Interviewer: The target is coenzyme PQQ synthesis protein D (PqqD) from Cyanobacteriota.

Target sequence: MSLTTTISTNTTVVATPEQVSSDLAGESVILNLKTGMYFGLNEVGASIWNLLQQPRSVKDICDQILDQYEVESDQCEQDVLRLLNELVESDLIEIKDVATA

Starting nanobody, numbered sequentially rather than by an antibody scheme: QVQLVESGGGLVQAGGSLRLSCAASGYPISYYTVGWYRQAPGKERELVAGITSTGMMTYYADSVKGRFTISRDNAKNTVYLQMNSLKPEDTAVYYCAAERDDEPGTLYWGQGTQVTVSS

Predicted starting complex, target first:
Amino acid sequence: MSLTTTISTNTTVVATPEQVSSDLAGESVILNLKTGMYFGLNEVGASIWNLLQQPRSVKDICDQILDQYEVESDQCEQDVLRLLNELVESDLIEIKDVATA
Amino acid sequence: QVQLVESGGGLVQAGGSLRLSCAASGYPISYYTVGWYRQAPGKERELVAGITSTGMMTYYADSVKGRFTISRDNAKNTVYLQMNSLKPEDTAVYYCAAERDDEPGTLYWGQGTQVTVSS
């Protein structure tokens, strides 16, 4: 049984190299090259995904999404964390949390 | 607990289309990540498509990419699977299943709807 890694606001994440993605009218389409699974992200999800093409902290992601969209900060953080957890479970992002210790 | 009923299955010729519906009752479907699964005779049940509770992310198996589209309509408490360019290999019983973010690993299943694609 492996330990589950907890994503927090100071966690750093980045898209795995083992995927290919493309922009489709402001949305993203992603193919996981290891699993063959195909993913779609809506406009907000695509904005988050585009930030993840470079290492980003969760806080940085939230700050940038809040700057782009009229949402409350608590809701933004919850939605960002939900999406990031889904991306981890789908093997689309890597956690780079070693520098925060 | 949420109750799910699938509909929209049937017999269709190869190349045709069907739209499956997964109607929820008891709880708002908006609380759930919903997946469509299928099981052909003698095979394991496999995930075909999924949509997260927020609707931000959708999932598809490689075998259906570009042909199937999952969507949700929370006002109708329903999740849909639009199936285009159907192939005989798509013949199976299709089930929807729902999972809450705060109950990971617990799936609530419908009874299934048969899809048969003739050549």
């Amino acid at each position: 049984m492996s330990l589950t890694t907890t994503i927090s606001t100071n966690t750093t994440v980045v898209a795995t190299p083992e995927q290919v993605s493309s922009d489709l009218a402001g949305e993203s389409v992603i193919l996981n090259l290891k699993t063959g699974m195909y993913f779609g992200l809506n406009e907000v999800g695509a904005s988050i995904w585009n930030l993840l093409q470079q290492p980003r902290s969760v806080k940085d992601i939230c700050d940038q999404i809040l700057d782009q969209y009229e949402v409350e900060s608590d809701q933004c953080e919850q939605d960002v964390l939900r999406l990031l957890n889904e991306l981890v479970e789908s093997d689309l992002i890597e956690i780079k949390d070693v520098a925060t210790a | 607990q949420v109750q799910l009923v699938e509909s929209g299955g049937g017999l269709v010729q190869a190349g045709g289309s069907l739209r499956l519906s997964c109607a929820a009752s008891g709880y708002p479907i908006s609380y759930y990540t919903v997946g469509w699964y299928r099981q052909a005779p003698g095979k394991e049940r496999e995930l075909v498509a999924g949509i997260t509770s927020t609707g931000m992310m959708t999932y598809y198996a490689d075998s259906v990419k570009g042909r199937f589209t999952i969507s949700r309509d929370n006002a109708k408490n329903t999740v849909y699977l639009q199936m285009n360019s159907l192939k005989p290999e798509d013949t199976a019983v299709y089930y929807c299943a729902a999972e809450r973010d705060d109950e990971p690993g617990t799936l609530y299943w419908g009874q299934g709807t048969q899809v048969t694609v003739s050549s």

Designer: All structures here, and all judgments of whether binding rises, falls or holds, are computed rather than measured.

Interviewer: What does M57Y do?

Designer: Met57, in the binder's CDR2, rests against the target's Phe39, Leu41, Leu83 and Glu86. Predicted affinity decreases sharply, and the variant cannot be placed reliably. This mostly hydrophobic patch probably suits flexible methionine better than a rigid ring with a hydroxyl.

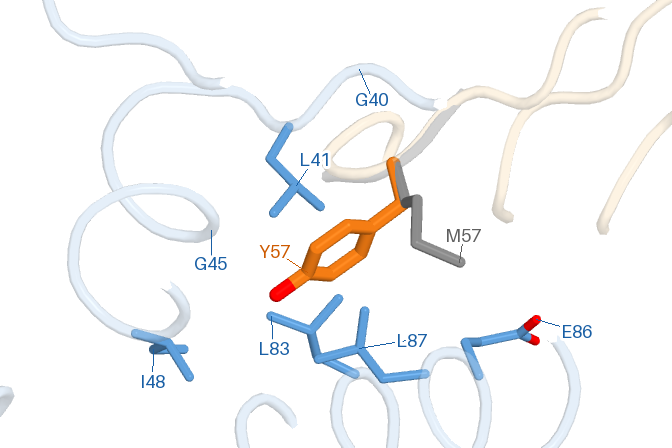
M57Y laid onto the earlier pose, with the old side chain gray, the new one orange, and target residues including Leu41, Leu83 and Leu87 blue. Dashes in these pictures mark polar contacts in a single prediction; the text counts only contacts that most of the models share.

Interviewer: And G55H+Y59R+D101N?

Designer: In CDR2, Gly55 grazes target Asn42, and Tyr59 lies against target Met37 and Phe39. CDR3's Asp101 forms a salt bridge with target Arg82, near the like-charged Glu86. Predicted affinity is lower, with no dependable pose. Losing the salt bridge may contribute, but the three effects cannot be separated.

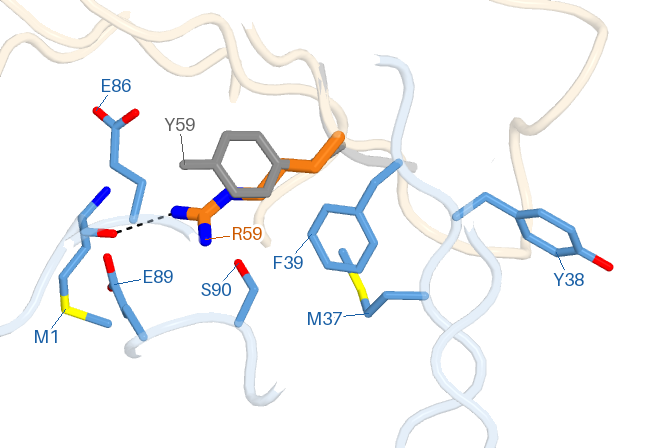
Y59R with target Met37, Tyr38 and Phe39.

Interviewer: What about T54I+M56A+Y59L?

Designer: Besides Tyr59, this changes CDR2's Thr54, which touches target Arg82, and Met56, which contacts target Asn42, Asp79 and Leu83 and shares a backbone hydrogen bond with Asn42. The candidate is a much poorer predicted binder, and its placement is uncertain. Alanine removes most of methionine's packing surface, one possible cause.

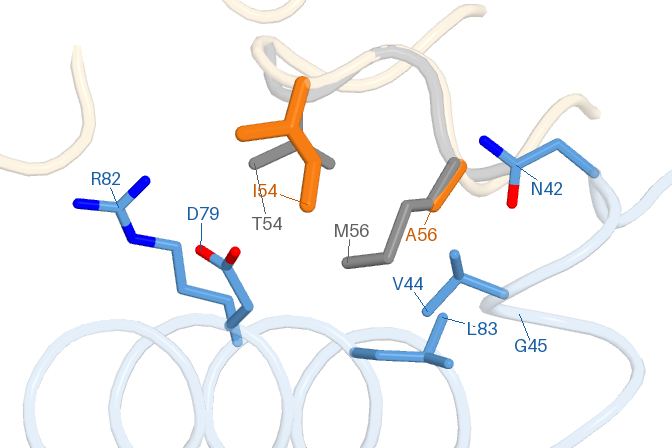
M56A and T54I laid onto the earlier pose, with target Asn42, Asp79, Arg82 and Leu83.

Interviewer: How does M56S fare alone?

Designer: It replaces the same methionine, beside target Asp79 and Leu83. The predicted effect is strongly negative, and no clear pose emerges. Serine could still make the backbone bond, so the missing hydrophobic side chain is the likely problem.

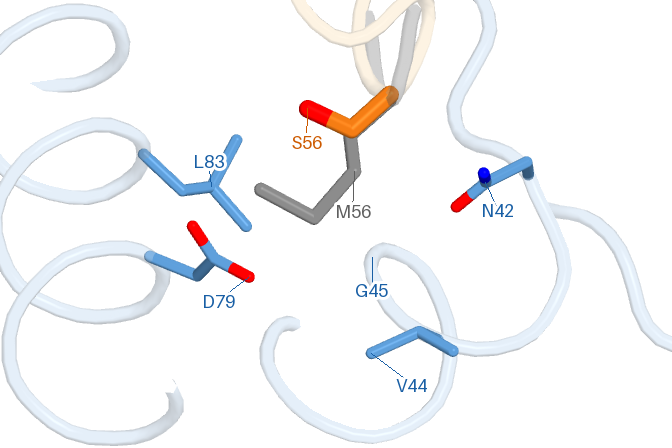
M56S laid onto the earlier pose, with target Asn42, Val44, Asp79 and Leu83.

Interviewer: Take T33S+M57Y+Y59P.

Designer: CDR1's Thr33 only brushes target Glu86, while Met57 and Tyr59 both contact target Phe39. Predicted affinity is far lower, without a trustworthy pose. M57Y alone already produces a large drop, and proline might also distort the stretch that pairs with the target's strand.

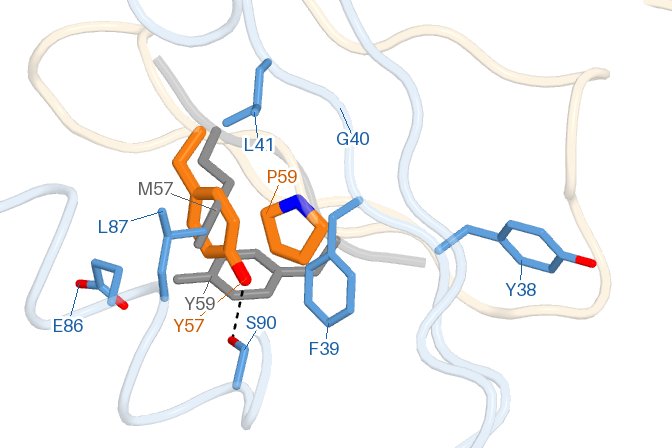
M57Y and Y59P with target Phe39, Gly40, Leu41 and Leu87.

Interviewer: What happens with Y59S?

Designer: It removes the ring lying against target Met37 and Phe39. Predicted affinity increases, making this the working design. Ser59 keeps the Phe39 contact and loses Met37. The contacts don't explain the gain, though the ring may have been an awkward fit.

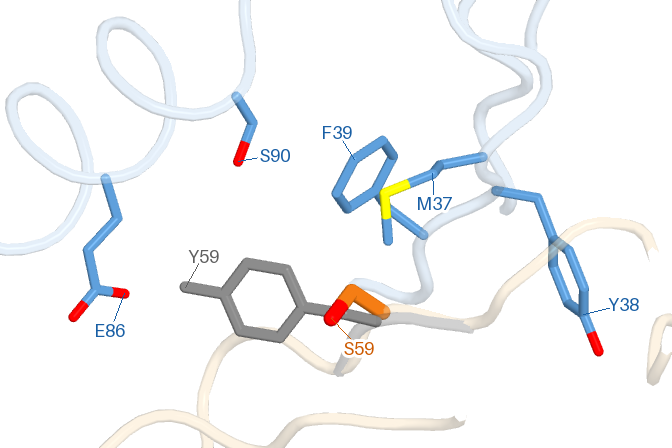
Y59S with target Met37, Tyr38 and Phe39.

Interviewer: On that background, G55Y+M56S+M57W?

Designer: Gly55 skirts target Asn42, and both methionines contact target Leu83. The combination is expected to reduce affinity greatly, and its binding mode is unresolved. It repeats the unfavorable M56S and adds two rings that may crowd the interface.

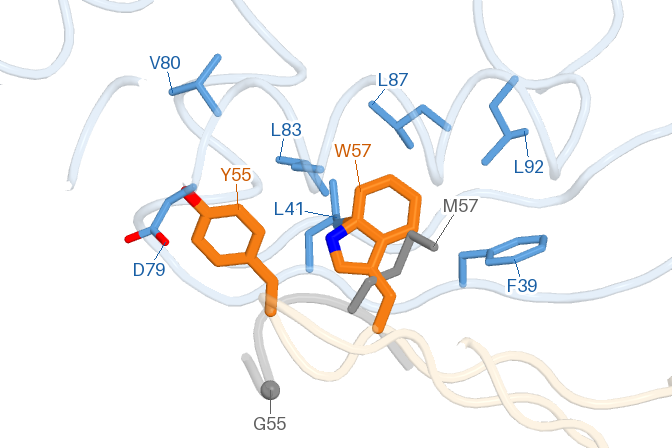
M57W and G55Y with target Phe39, Leu41, Leu83 and Leu87.

Interviewer: And M56N?

Designer: Here again Met56 starts against target Asn42, Asp79 and Leu83. Predicted affinity decreases steeply, leaving no reliable pose. Despite the polar neighbors, a short amide seems a poor substitute for a long nonpolar side chain.

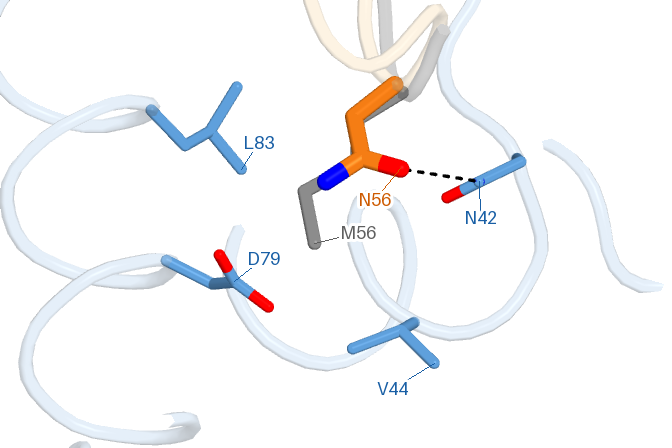
M56N with target Asn42, Val44, Asp79 and Leu83.

Interviewer: What does G55S give?

Designer: Gly55 has just its faint contact with target Asn42. The candidate is a better predicted binder and becomes the working design. Ser55 touches Asn42 just as lightly, so contacts offer no explanation. Perhaps serine steadies the loop.

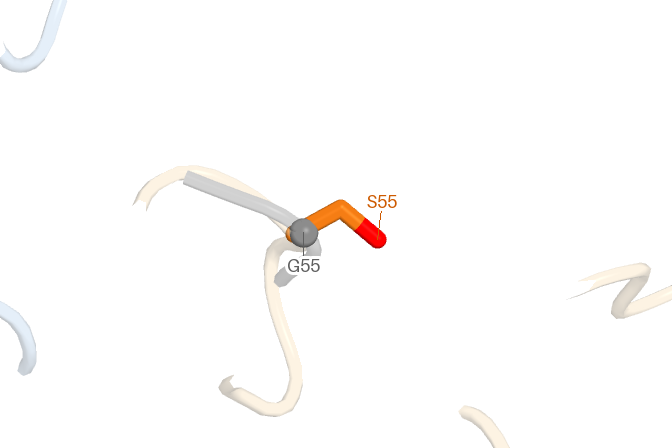
G55S, with no target residue near enough to be drawn.

Interviewer: How about T58E+E99L+D101E?

Designer: CDR2's Thr58 hydrogen-bonds backbone to backbone with target Gly40. In CDR3, Glu99 has no lasting target contact, while Asp101 leans on target Arg82 and pairs with its charge. Predicted affinity is much lower, and the pose is uncertain. Glutamate might disturb the strand pairing at 58, but no substitution is isolated.

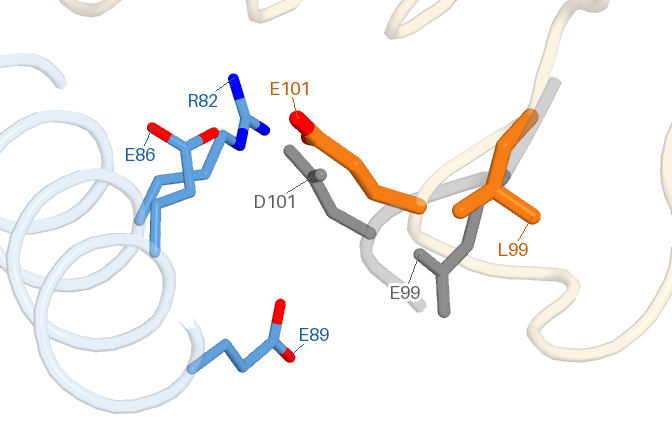
D101E and E99L with target Arg82, Glu86 and Glu89.

Interviewer: And S55Y?

Designer: Binder Ser55 sits at the fringe, just reaching target Asn42. The predicted effect is heavily negative, with no convincing placement. Both histidine and tyrosine here have appeared only in poorer candidates, suggesting that this turn accommodates small residues better.

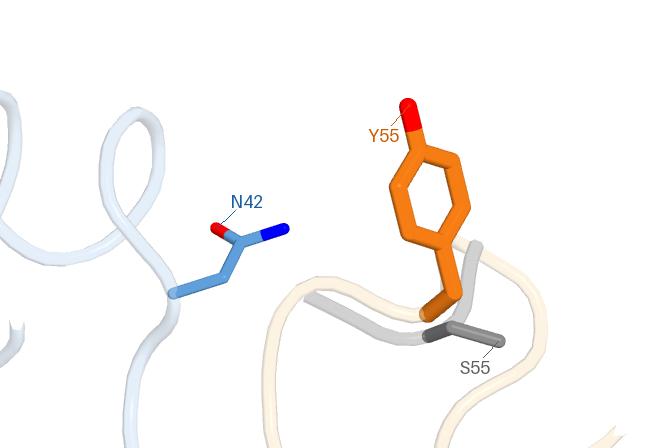
S55Y with target Asn42.

Interviewer: What comes of S53L+M56W+D101E?

Designer: CDR2's Ser53 grazes target Arg82, Met56 contacts target Asn42, Asp79 and Leu83, and Asp101 bridges to Arg82 near Glu86. Together the substitutions are expected to enhance affinity, and all three enter the working design.

Trp56 keeps methionine's contacts and backbone bond while also reaching target Val44 and Ile48, apparently filling a hydrophobic pocket more fully. Leu53 settles against Arg82. Glu101 retains the salt bridge without the close approach to Glu86, which may ease repulsion. Elsewhere, binder Met57 gains target Leu87, and Thr58 adds a hydrogen bond to the Gly40 backbone. Any of the three could be responsible for the gain.

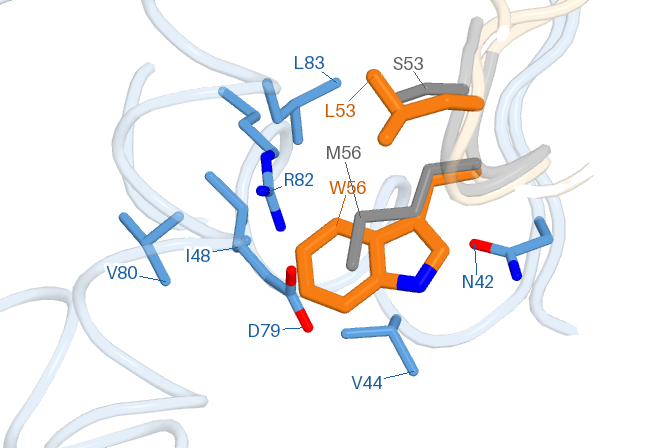
M56W and S53L with target Val44, Ile48, Arg82 and Leu83.

Interviewer: What about W56Y?

Designer: Trp56 lies among target Asn42, Val44, Ile48, Asp79 and Leu83. This is a far poorer predicted binder, with no settled pose. Being aromatic seems insufficient: tyrosine has a different shape and may push its hydroxyl into nonpolar surroundings, a cost methionine and tryptophan would avoid.

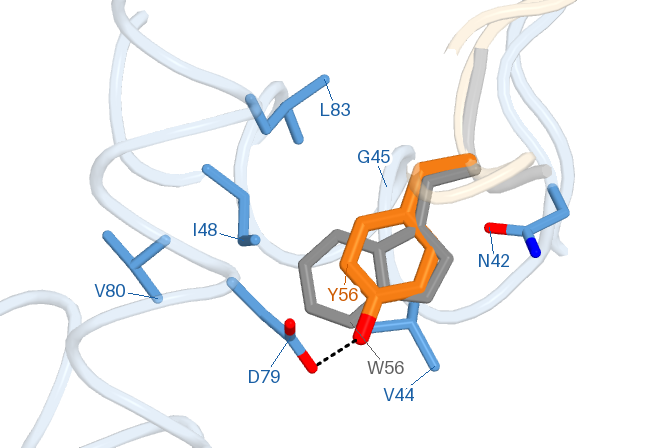
W56Y with target Asn42, Val44, Ile48 and Leu83.

Interviewer: And T33R+T52R+L53D?

Designer: Thr33 brushes target Glu86, CDR2's Thr52 sits against it, and Leu53 rests on target Arg82. Predicted affinity falls drastically, and the complex cannot be modelled with confidence. The new charges look complementary, but two long arginines may not fit where threonines did.

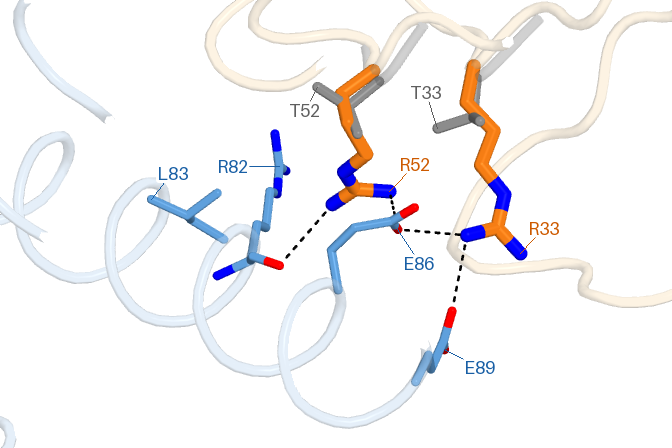
T52R and T33R with target Arg82, Glu86 and Glu89.

Interviewer: What does L53D do by itself?

Designer: It replaces the leucine lying along target Arg82. Predicted affinity is lower, even though Asp53 forms a salt bridge with that arginine. Packing against its hydrocarbon stem may be worth more than another charge pair, especially with binder Glu101 already providing one. The drop is smaller than with the arginines included, so they probably added to that loss.

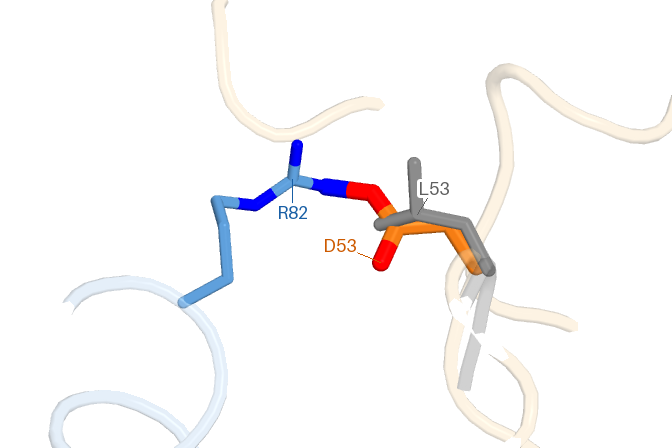
L53D with target Arg82.

Interviewer: And S59I?

Designer: Binder Ser59 touches target Phe39. Predicted affinity is essentially unchanged, so the working design keeps serine. Ile59 makes the same contact, suggesting that this position tolerates compact side chains, polar or not.

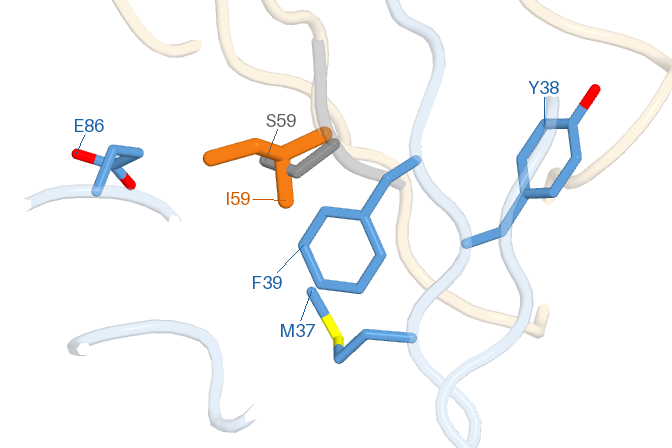
S59I with target Met37, Tyr38 and Phe39.

Interviewer: Which design is best overall?

Designer: The one carrying S53L+G55S+M56W+Y59S+D101E. Its predicted affinity is far higher than the starting nanobody's, and its interface is modelled with confidence.

Final sequence: QVQLVESGGGLVQAGGSLRLSCAASGYPISYYTVGWYRQAPGKERELVAGITLTSWMTSYADSVKGRFTISRDNAKNTVYLQMNSLKPEDTAVYYCAAEREDEPGTLYWGQGTQVTVSS

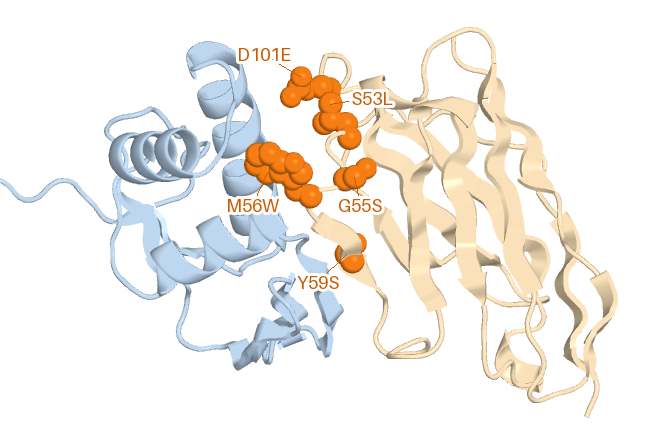
The final complex, with the target pale blue, the binder pale orange and side chains that differ from the start as orange spheres.

Interviewer: So what does this target want from a binder?

Designer: The predictions favor an interface carried mainly by CDR2. Binder Trp56, Thr58 and framework Tyr60 make backbone hydrogen bonds to target Asn42, Gly40 and Tyr38. Position 56 prefers a large hydrophobic side chain, with tryptophan reaching target Val44, Ile48 and Leu83. Position 57 suits flexible methionine against target Phe39, Leu41, Leu83 and Leu87.

Around that core, they favor leucine at 53 and glutamate at 101 against target Arg82, threonine kept at 52 beside target Glu86, serine at 55, and serine or isoleucine at 59. They disfavor short polar residues or tyrosine at 56, bulky rings at 55 and 57, and trading the packing at 53 for an extra salt bridge.